Engineer: We start from a nanobody, a single-domain antibody, aimed at a DUF1878 domain-containing protein from Peptostreptococcaceae. How does the starting design sit on it? Numbering runs sequentially along each chain.
Target sequence: MCGIDIDIMRKFDFIEFRQDLLFRNTGLDRVLFEYEITRKQYEDLKDLMNNYEVLISKNEEVNHNQFEQDIYNIVIQQSGNTYFVESLVLEFYKQEMYKEVFTSLYAHMDKRKFRSSNFNK
Starting nanobody: QVQLQESGGGLVQAGGSLRLSCAASGRLSSSYVMGWFRQAPGTEREFVAAISGRRGSTYYADSVKGRFTISIDKAKNTVYLQMNSLKPEDTAVYYCAALDVSDYTDDEIYWGQGTQVTVSS

The two are predicted to dock like this:
């Protein structure tokens, strides 16, 4: 529907976002960069994580498979990529963000996470 | 809902200058891109210039580079287009556009009503 010139503004924002990710270069930024996440997708992912955190805080049942499908609906280019989702949730957790999502839905990864990043030993 | 109001168009002799303004009313997120497009009769709308509201980075169409300057006053959510060394080929309706990154999942680019720029020989 829209012309090529309208898309240039979206491309400009995407390039600027990727430059920010490269400059900051945190573990989370590297996941966002590697999987080609747009700024809008990142905002939507944060909203999704907030929603799940609220559900968990109210002791409502959350479903691992549904959570992953919700992620894929935001980041369609990574649909079915379980490694992407695991990397994303782990990097959020390392940043002290959305920790209850990790502990409720991804606790099975605890050995893998701490084995690779344990600095206290 | 964002509304865009352009001003500063008019009639000017070739070689002259004009300054266009575009004020955004309503709420934009902290991340947005604003820009200028133009359309002459019988042609498609074409990109002129864009600026990041977050970083102030600029991008120009080749046809205006060196002659036009885009700038922004973030406190006023107002973008400007300084047009120098105007040519008859610059004659067009100039449109302000805004892409609010938080809202662009539905291809939402907000458009102003346009302002006529006429460059006489």
């Amino acid at each position: 529907m829209c012309g090529i010139d309208i898309d240039i503004m979206r491309k400009f924002d995407f390039i600027e976002f990727r430059q920010d990710l490269l400059f900051r270069n945190t573990g989370l930024d590297r996941v966002l960069f590697e999987y080609e996440i747009t700024r809008k997708q990142y905002e939507d992912l944060k909203d999704l994580m907030n929603n799940y955190e609220v559900l968990i805080s109210k002791n409502e049942e959350v479903n691992h498979n549904q959570f992953e499908q919700d992620i894929y609906n935001i980041v369609i280019q990574q649909s079915g990529n379980t490694y992407f989702v695991e990397s994303l949730v782990l990097e959020f957790y390392k940043q002290e963000m959305y920790k209850e999502v990790f502990t409720s839905l991804y606790a099975h990864m605890d050995k893998r996470k701490f084995r690779s990043s344990n600095f206290n030993k | 809902q964002v509304q865009l109001q352009e001003s500063g168009g008019g009639l000017v002799q070739a070689g002259g200058s004009l300054r266009l303004s575009c004020a955004a009313s309503g709420r934009l997120s902290s991340s947005y891109v604003m820009g200028w497009f133009r359309q002459a009769p019988g042609t498609e709308r074409e990109f002129v210039a864009a600026i990041s509201g977050r970083r102030g980075s600029t991008y120009y169409a080749d046809s205006v580079k060196g002659r036009f300057t885009i700038s922004i006053d973030k406190a006023k959510n107002t973008v400007y287009l300084q047009m120098n060394s105007l040519k008859p080929e610059d004659t067009a309706v100039y449109y302000c556009a805004a892409l609010d990154v938080s809202d662009y999942t539905d291809d939402e680019i907000y458009w102003g009503q346009g302002t006529q720029v006429t460059v006489s020989s």

Analyst: It has no placement trustworthy enough to describe, so its contacts can't be listed. Everything here, structures and rankings alike, comes from a computer model judging predicted interfaces; nothing is measured in the lab.

Engineer: The first mutant combines S52T in CDR2 with I109A in CDR3. How does it fare against the start?

Analyst: It ranks higher and becomes the best design so far. The binder's T52 now hydrogen-bonds to the target's E16 and rests against it, while A109 touches the target's I6. Threonine keeps serine's hydroxyl and adds a methyl, which plausibly suits a spot beside E16. With no reliable starting contacts, the gain can't be divided between the two replacements.

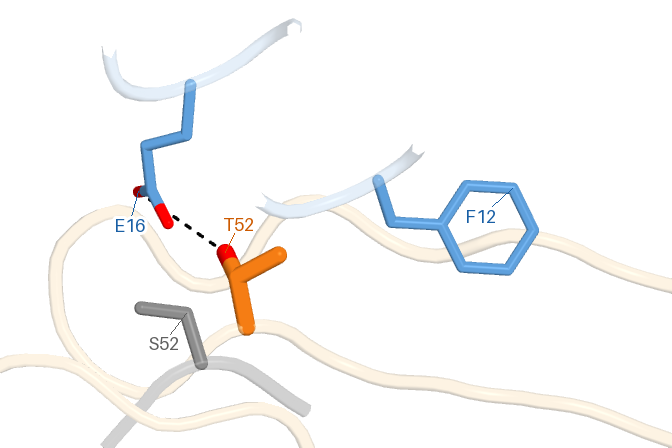
S52T in close-up, with the old side chain gray, the new one orange, and target residues F12 and E16 blue. These views use one predicted model apiece and draw its polar contacts as dashes; a bond that most other predictions lack is treated as absent in the text.

Engineer: Onto that go S57T in CDR2 and L99V, S102L and D103I in CDR3. What does the calculation say?

Analyst: It favors the mutant, so all four are carried forward. T57 gains a hydrogen bond to E16, where S57 only grazes Q19. V99 keeps L99's contact with M9 and R10 but gives up I6. L102, replacing a serine with no lasting contact, lies along R39 and its backbone hydrogen-bonds to K40; I103 makes slight contact with R10 and K40. A salt bridge from the binder's R54 to D20 disappears, yet the total still improves. One inference is that L102 helps by covering the carbon-rich part of R39, but the four arrive together.

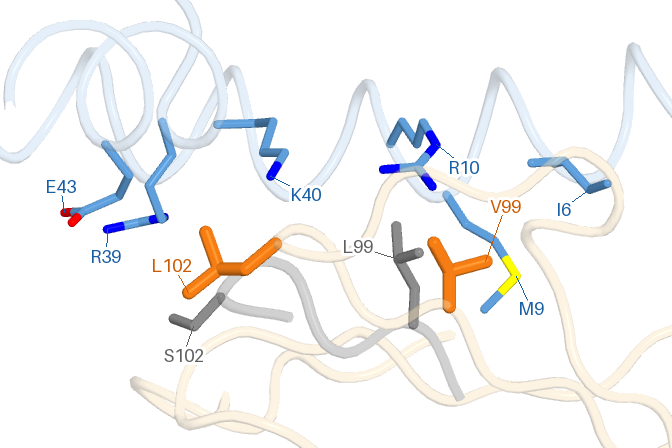
L99V and S102L, drawn with target residues I6, M9, R10, R39, K40 and E43.

Engineer: Now G35S in CDR1, R54S in CDR2, and V101T plus L102N in CDR3?

Analyst: Predicted affinity is far lower, and the best design so far stands. Before the change, G35 lies near M9, R54 sits close to the like-charged R39, V101 rests on D13 with a backbone hydrogen bond to R10, and L102 covers R39. Afterward the model offers no dependable placement, so there are no new contacts to compare. Trading two greasy CDR3 side chains for polar ones may contribute, but the culprit can't be isolated.

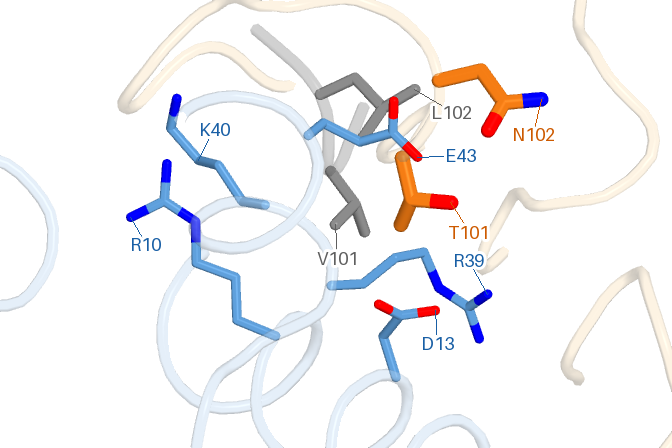
V101T and L102N, drawn with target residues R10, D13, R39, K40 and E43.

Engineer: What about L102D with E108K, both in CDR3?

Analyst: This mutant scores below the best design so far and is dropped. L102 gives up its contact with R39 and its backbone hydrogen bond to K40, and D102 ends up near E43, another acid. K108 loses the light contact E108 has with I6 and R10. Repulsion between D102 and E43 is a likely part of the cost, though K108 could share the blame.

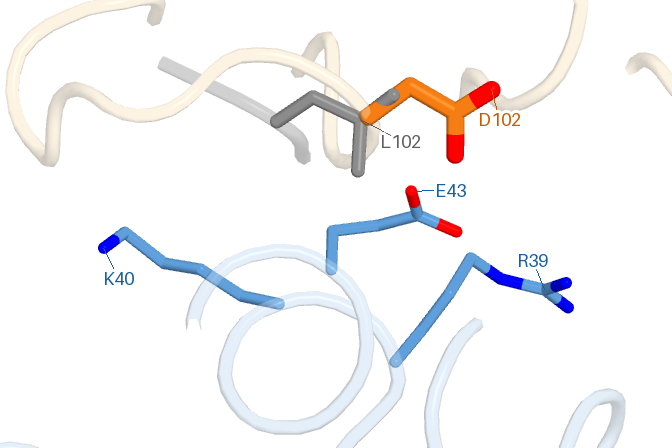
L102D, drawn with target residues R39, K40 and E43.

Engineer: And Y104D with E108G, also in CDR3?

Analyst: The pair is predicted to bind more tightly, and both replacements are kept. Y104 rests on K40, whereas D104 only grazes it; G108 retains a slight contact with R10 but not with I6. Elsewhere, V33 gains contact with D13 and W111 with I6. An acid near the positively charged K40 is a sensible match, though the two changes aren't tested apart.

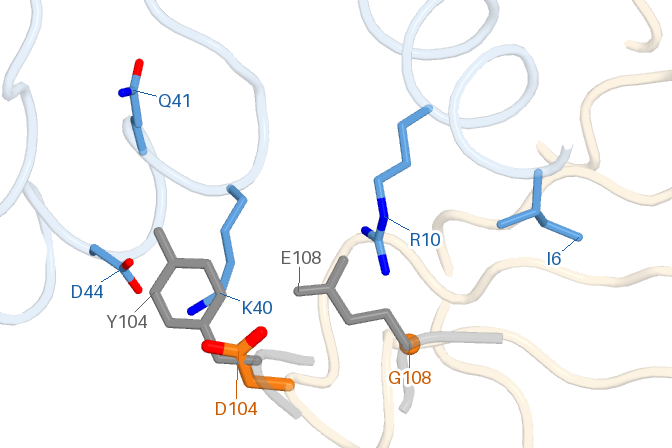
Y104D and E108G, drawn with target residues I6, R10, K40, Q41 and D44.

Engineer: Does V33Y in CDR1 with R54M in CDR2 help?

Analyst: No, the calculation disfavors it. Y33 keeps the contacts with M9 and D13, adds F12 and hydrogen-bonds to D13, while M54 removes a positive charge from beside R39. Those look like gains, but T52 loses its hydrogen bond to E16 and R55 its contact there. The larger tyrosine may disturb its neighbors, though the pairing leaves that uncertain.

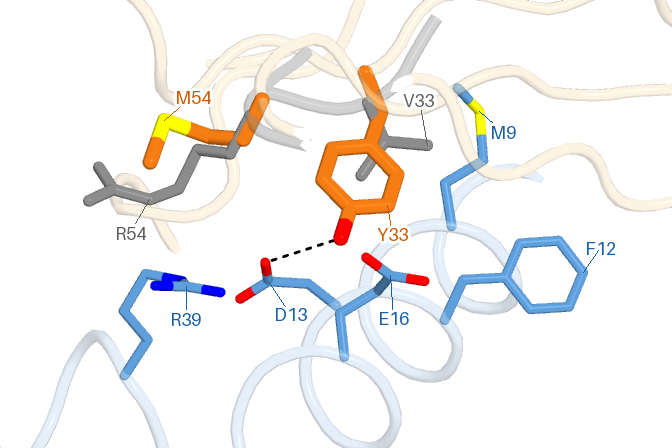
V33Y and R54M, drawn with target residues M9, F12, D13, E16 and R39.

Engineer: A milder pair, then: S31N and M34L, both in CDR1?

Analyst: Predicted affinity is essentially unchanged, so neither is adopted. S31's light touch on R39 is lost, and L34 grazes M9 just as M34 does. Leucine and methionine are both greasy and similar in size, which fits the flat result. Y59 also loses its hydrogen bond to the backbone of F12 here, without a visible penalty overall.

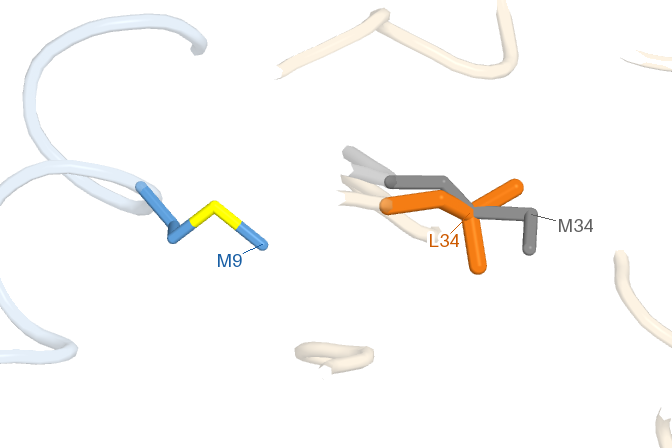
M34L, drawn with target residue M9.

Engineer: How does R54T in CDR2 with V99N in CDR3 rank?

Analyst: Lower than the best design so far, which is retained. T54 escapes the like charge of R39 and hydrogen-bonds to E16. V99, however, touches I6, M9 and R10, while N99 keeps only M9. A polar asparagine is probably a poorer partner for greasy I6 and M9, although R54T may also matter.

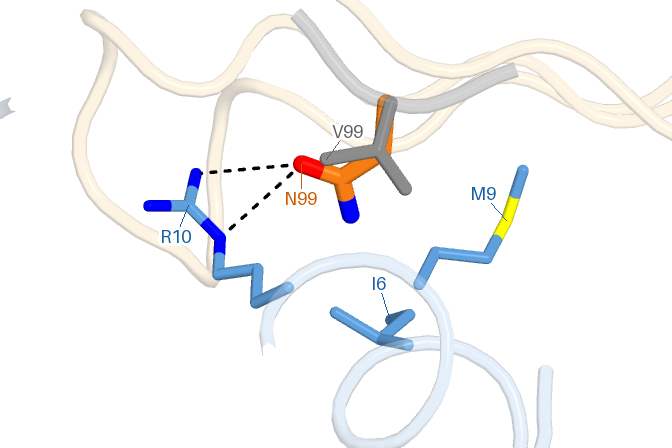
V99N, drawn with target residues I6, M9 and R10.

Engineer: Next, T52I in CDR2 with D100S, D104N and G108N in CDR3?

Analyst: It is predicted to bind much more weakly, and all four are discarded. I52 touches F12 and E16 but can't make T52's hydrogen bond to E16. N104 actually rests on K40 more fully than D104 does, yet it lacks the negative charge. S100 loses a slight contact with R10, and N108 merely keeps one. Losing the hydroxyl beside E16 is a reasonable suspect, not a proven one.

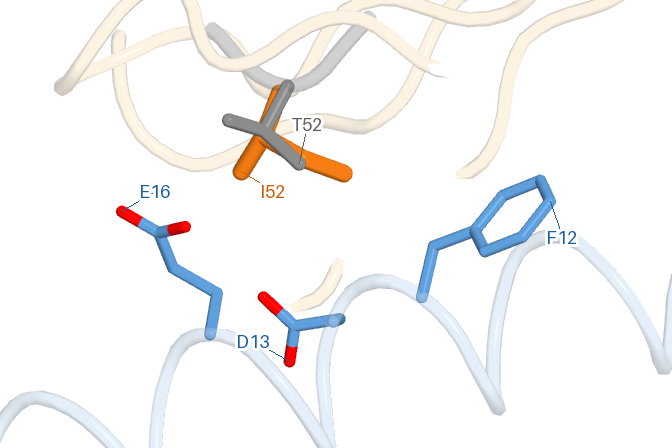
T52I, drawn with target residues F12, D13 and E16.

Engineer: What does T105S alone do in CDR3?

Analyst: Almost nothing: it scores level with the best design so far and isn't carried forward. T105 has no lasting target contact, while S105 forms a backbone hydrogen bond to R10. V33 loses D13 as A97 gains M9. Both side chains are small and carry a hydroxyl, consistent with so little change.

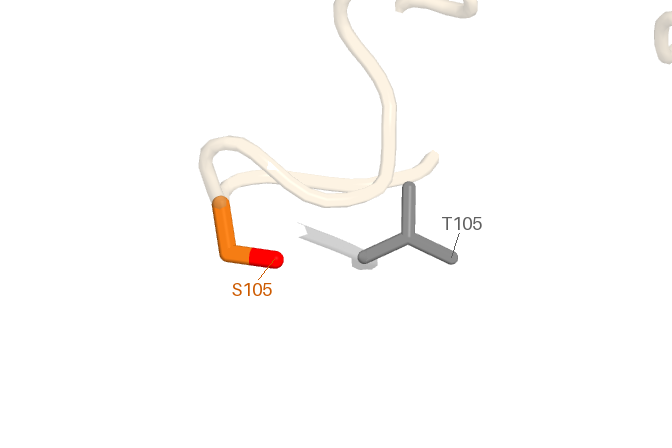
T105S, with the old binder laid onto the new pose and no target residue close enough to draw.

Engineer: And R55G in CDR2 with D100N in CDR3?

Analyst: Again there is no real difference, so the best design so far remains. R55 has a salt bridge to D20 and contact with E16; G55 keeps only a backbone hydrogen bond to E16. N100 grazes R10, as D100 does. R45 newly touches C2 and R54 rests on R39, which may offset the missing salt bridge.

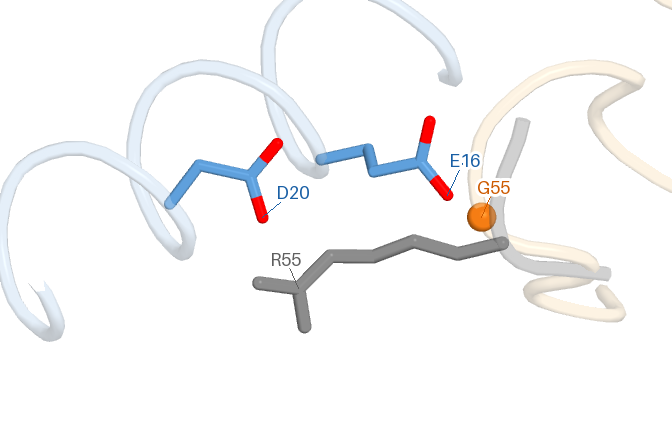
R55G, drawn with target residues E16 and D20.

Engineer: Try Y59D in CDR2 with L102I, D104Y and D107Y in CDR3.

Analyst: This mutant ranks lower and is set aside. I102 reaches R39 and E43 and gains a backbone hydrogen bond to K40; Y104 covers R10 and K40; Y107 grazes I6. D59 still touches F12 but loses Y59's hydrogen bond to its backbone, and F37 and F47 let go of I8. The contacts don't settle why the total falls.

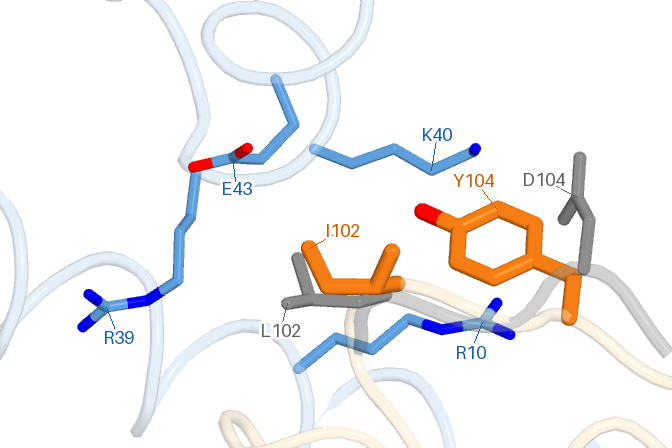
L102I and D104Y, drawn with target residues R10, R39, K40 and E43.

Engineer: Could V101R with L102Y, both in CDR3, do better?

Analyst: It scores below the best design so far. R101 swaps V101's contact with D13 for a salt bridge to E43, but Y102 loses L102's hold on K40. T57 also loses its hydrogen bond to E16, and Y59 its bond to F12. The new salt bridge apparently doesn't repay those losses.

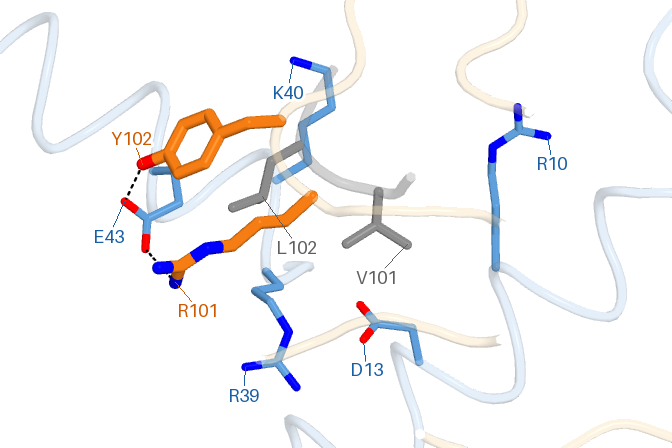
V101R and L102Y, drawn with target residues R10, D13, R39, K40 and E43.

Engineer: What happens with A97L alone in CDR3?

Analyst: Predicted affinity is higher, and L97 joins the best design so far. A97 only grazes I6 and M9, while L97 rests firmly on D5 and M9. A50 also gains M9, and D106 gains I6, though F37 and F47 lose I8. A larger greasy side chain beside M9 is the likely benefit, and here the gain belongs to one replacement.

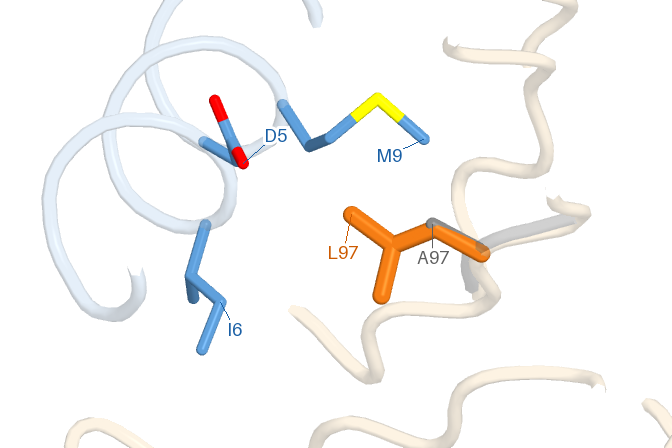
A97L, drawn with target residues D5, I6 and M9.

Engineer: Then does L97Y, together with Y59L in CDR2, go further?

Analyst: It ranks far lower, so L97 and Y59 stay. Y97 touches I6 and M9 and hydrogen-bonds to the backbone of I6, but D5 loses both L97's contact and its salt bridge with R45. L59 still rests on F12 without Y59's hydrogen bond. Tyrosine may be too bulky at 97, but the double change leaves that open.

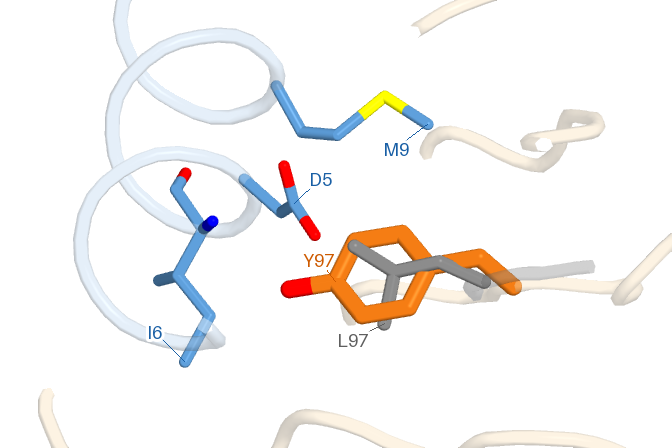
L97Y, drawn with target residues D5, I6 and M9.

Engineer: And G35V alone, in CDR1?

Analyst: The calculation strongly disfavors it, and glycine remains. V35 contacts M9 more fully than G35 does, as does F47, yet R45 loses its salt bridge to D5, L97 its contact with D5 and A50 its contact with M9. The added bulk probably shifts the neighbors, and this time no other replacement shares the blame.

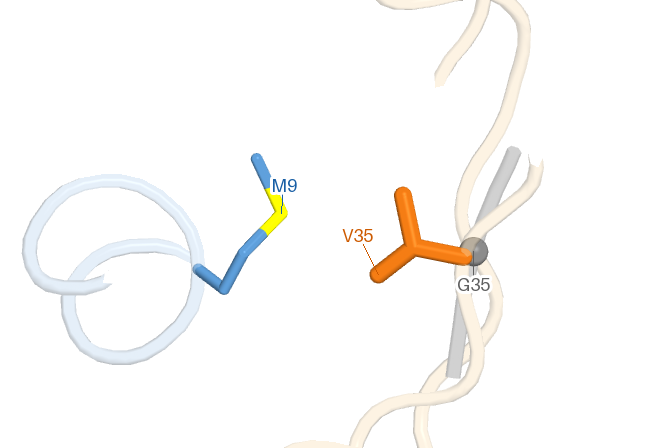
G35V, drawn with target residue M9.

Engineer: Which design stands at the end?

Analyst: The one reached with A97L. It carries S52T, S57T, A97L, L99V, S102L, D103I, Y104D, E108G and I109A, ranks far above the start, and has a confident predicted interface.
Final nanobody: QVQLQESGGGLVQAGGSLRLSCAASGRLSSSYVMGWFRQAPGTEREFVAAITGRRGTTYYADSVKGRFTISIDKAKNTVYLQMNSLKPEDTAVYYCLAVDVLIDTDDGAYWGQGTQVTVSS

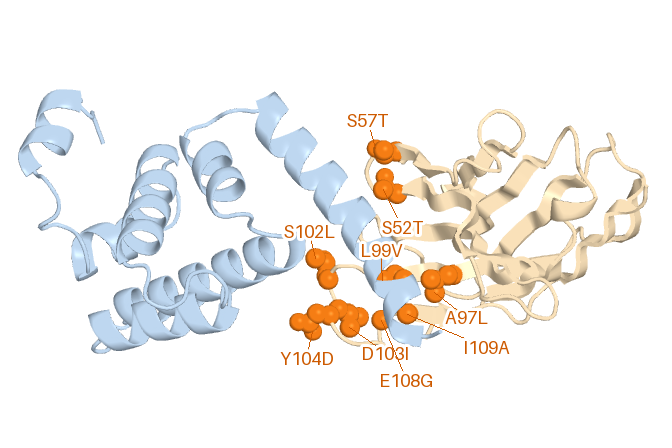
The whole final complex, with the target pale blue, the binder pale orange, and side chains that differ from the start as orange spheres.

Engineer: So what does this target want from a binder?

Analyst: The predictions favor a greasy center flanked by polar and charged contacts. Around the target's I6 and M9, they favor leucine at 97 and valine at 99, with glycine kept at 35; valine there is heavily penalized on its own. Beside E16, small hydroxyl side chains at 52 and 57 fit well, while R55 pairs with E16 and D20 but may be replaceable. R45 bridges to D5, and Y59 bonds to the backbone of F12, though that bond alone doesn't decide the ranking.

Near R39 and K40, leucine at 102 is the safest choice: asparagine, aspartate, isoleucine and tyrosine all appear in lower-ranked mutants, always with other changes. Aspartate at 104 suits K40, again without an isolated test. Avoid acids facing E43, polar side chains against I6 and M9, and extra bulk at 35. R54 sits uneasily near R39, yet none of the mutants replacing it ranks higher, so that clash is no proof that changing it helps.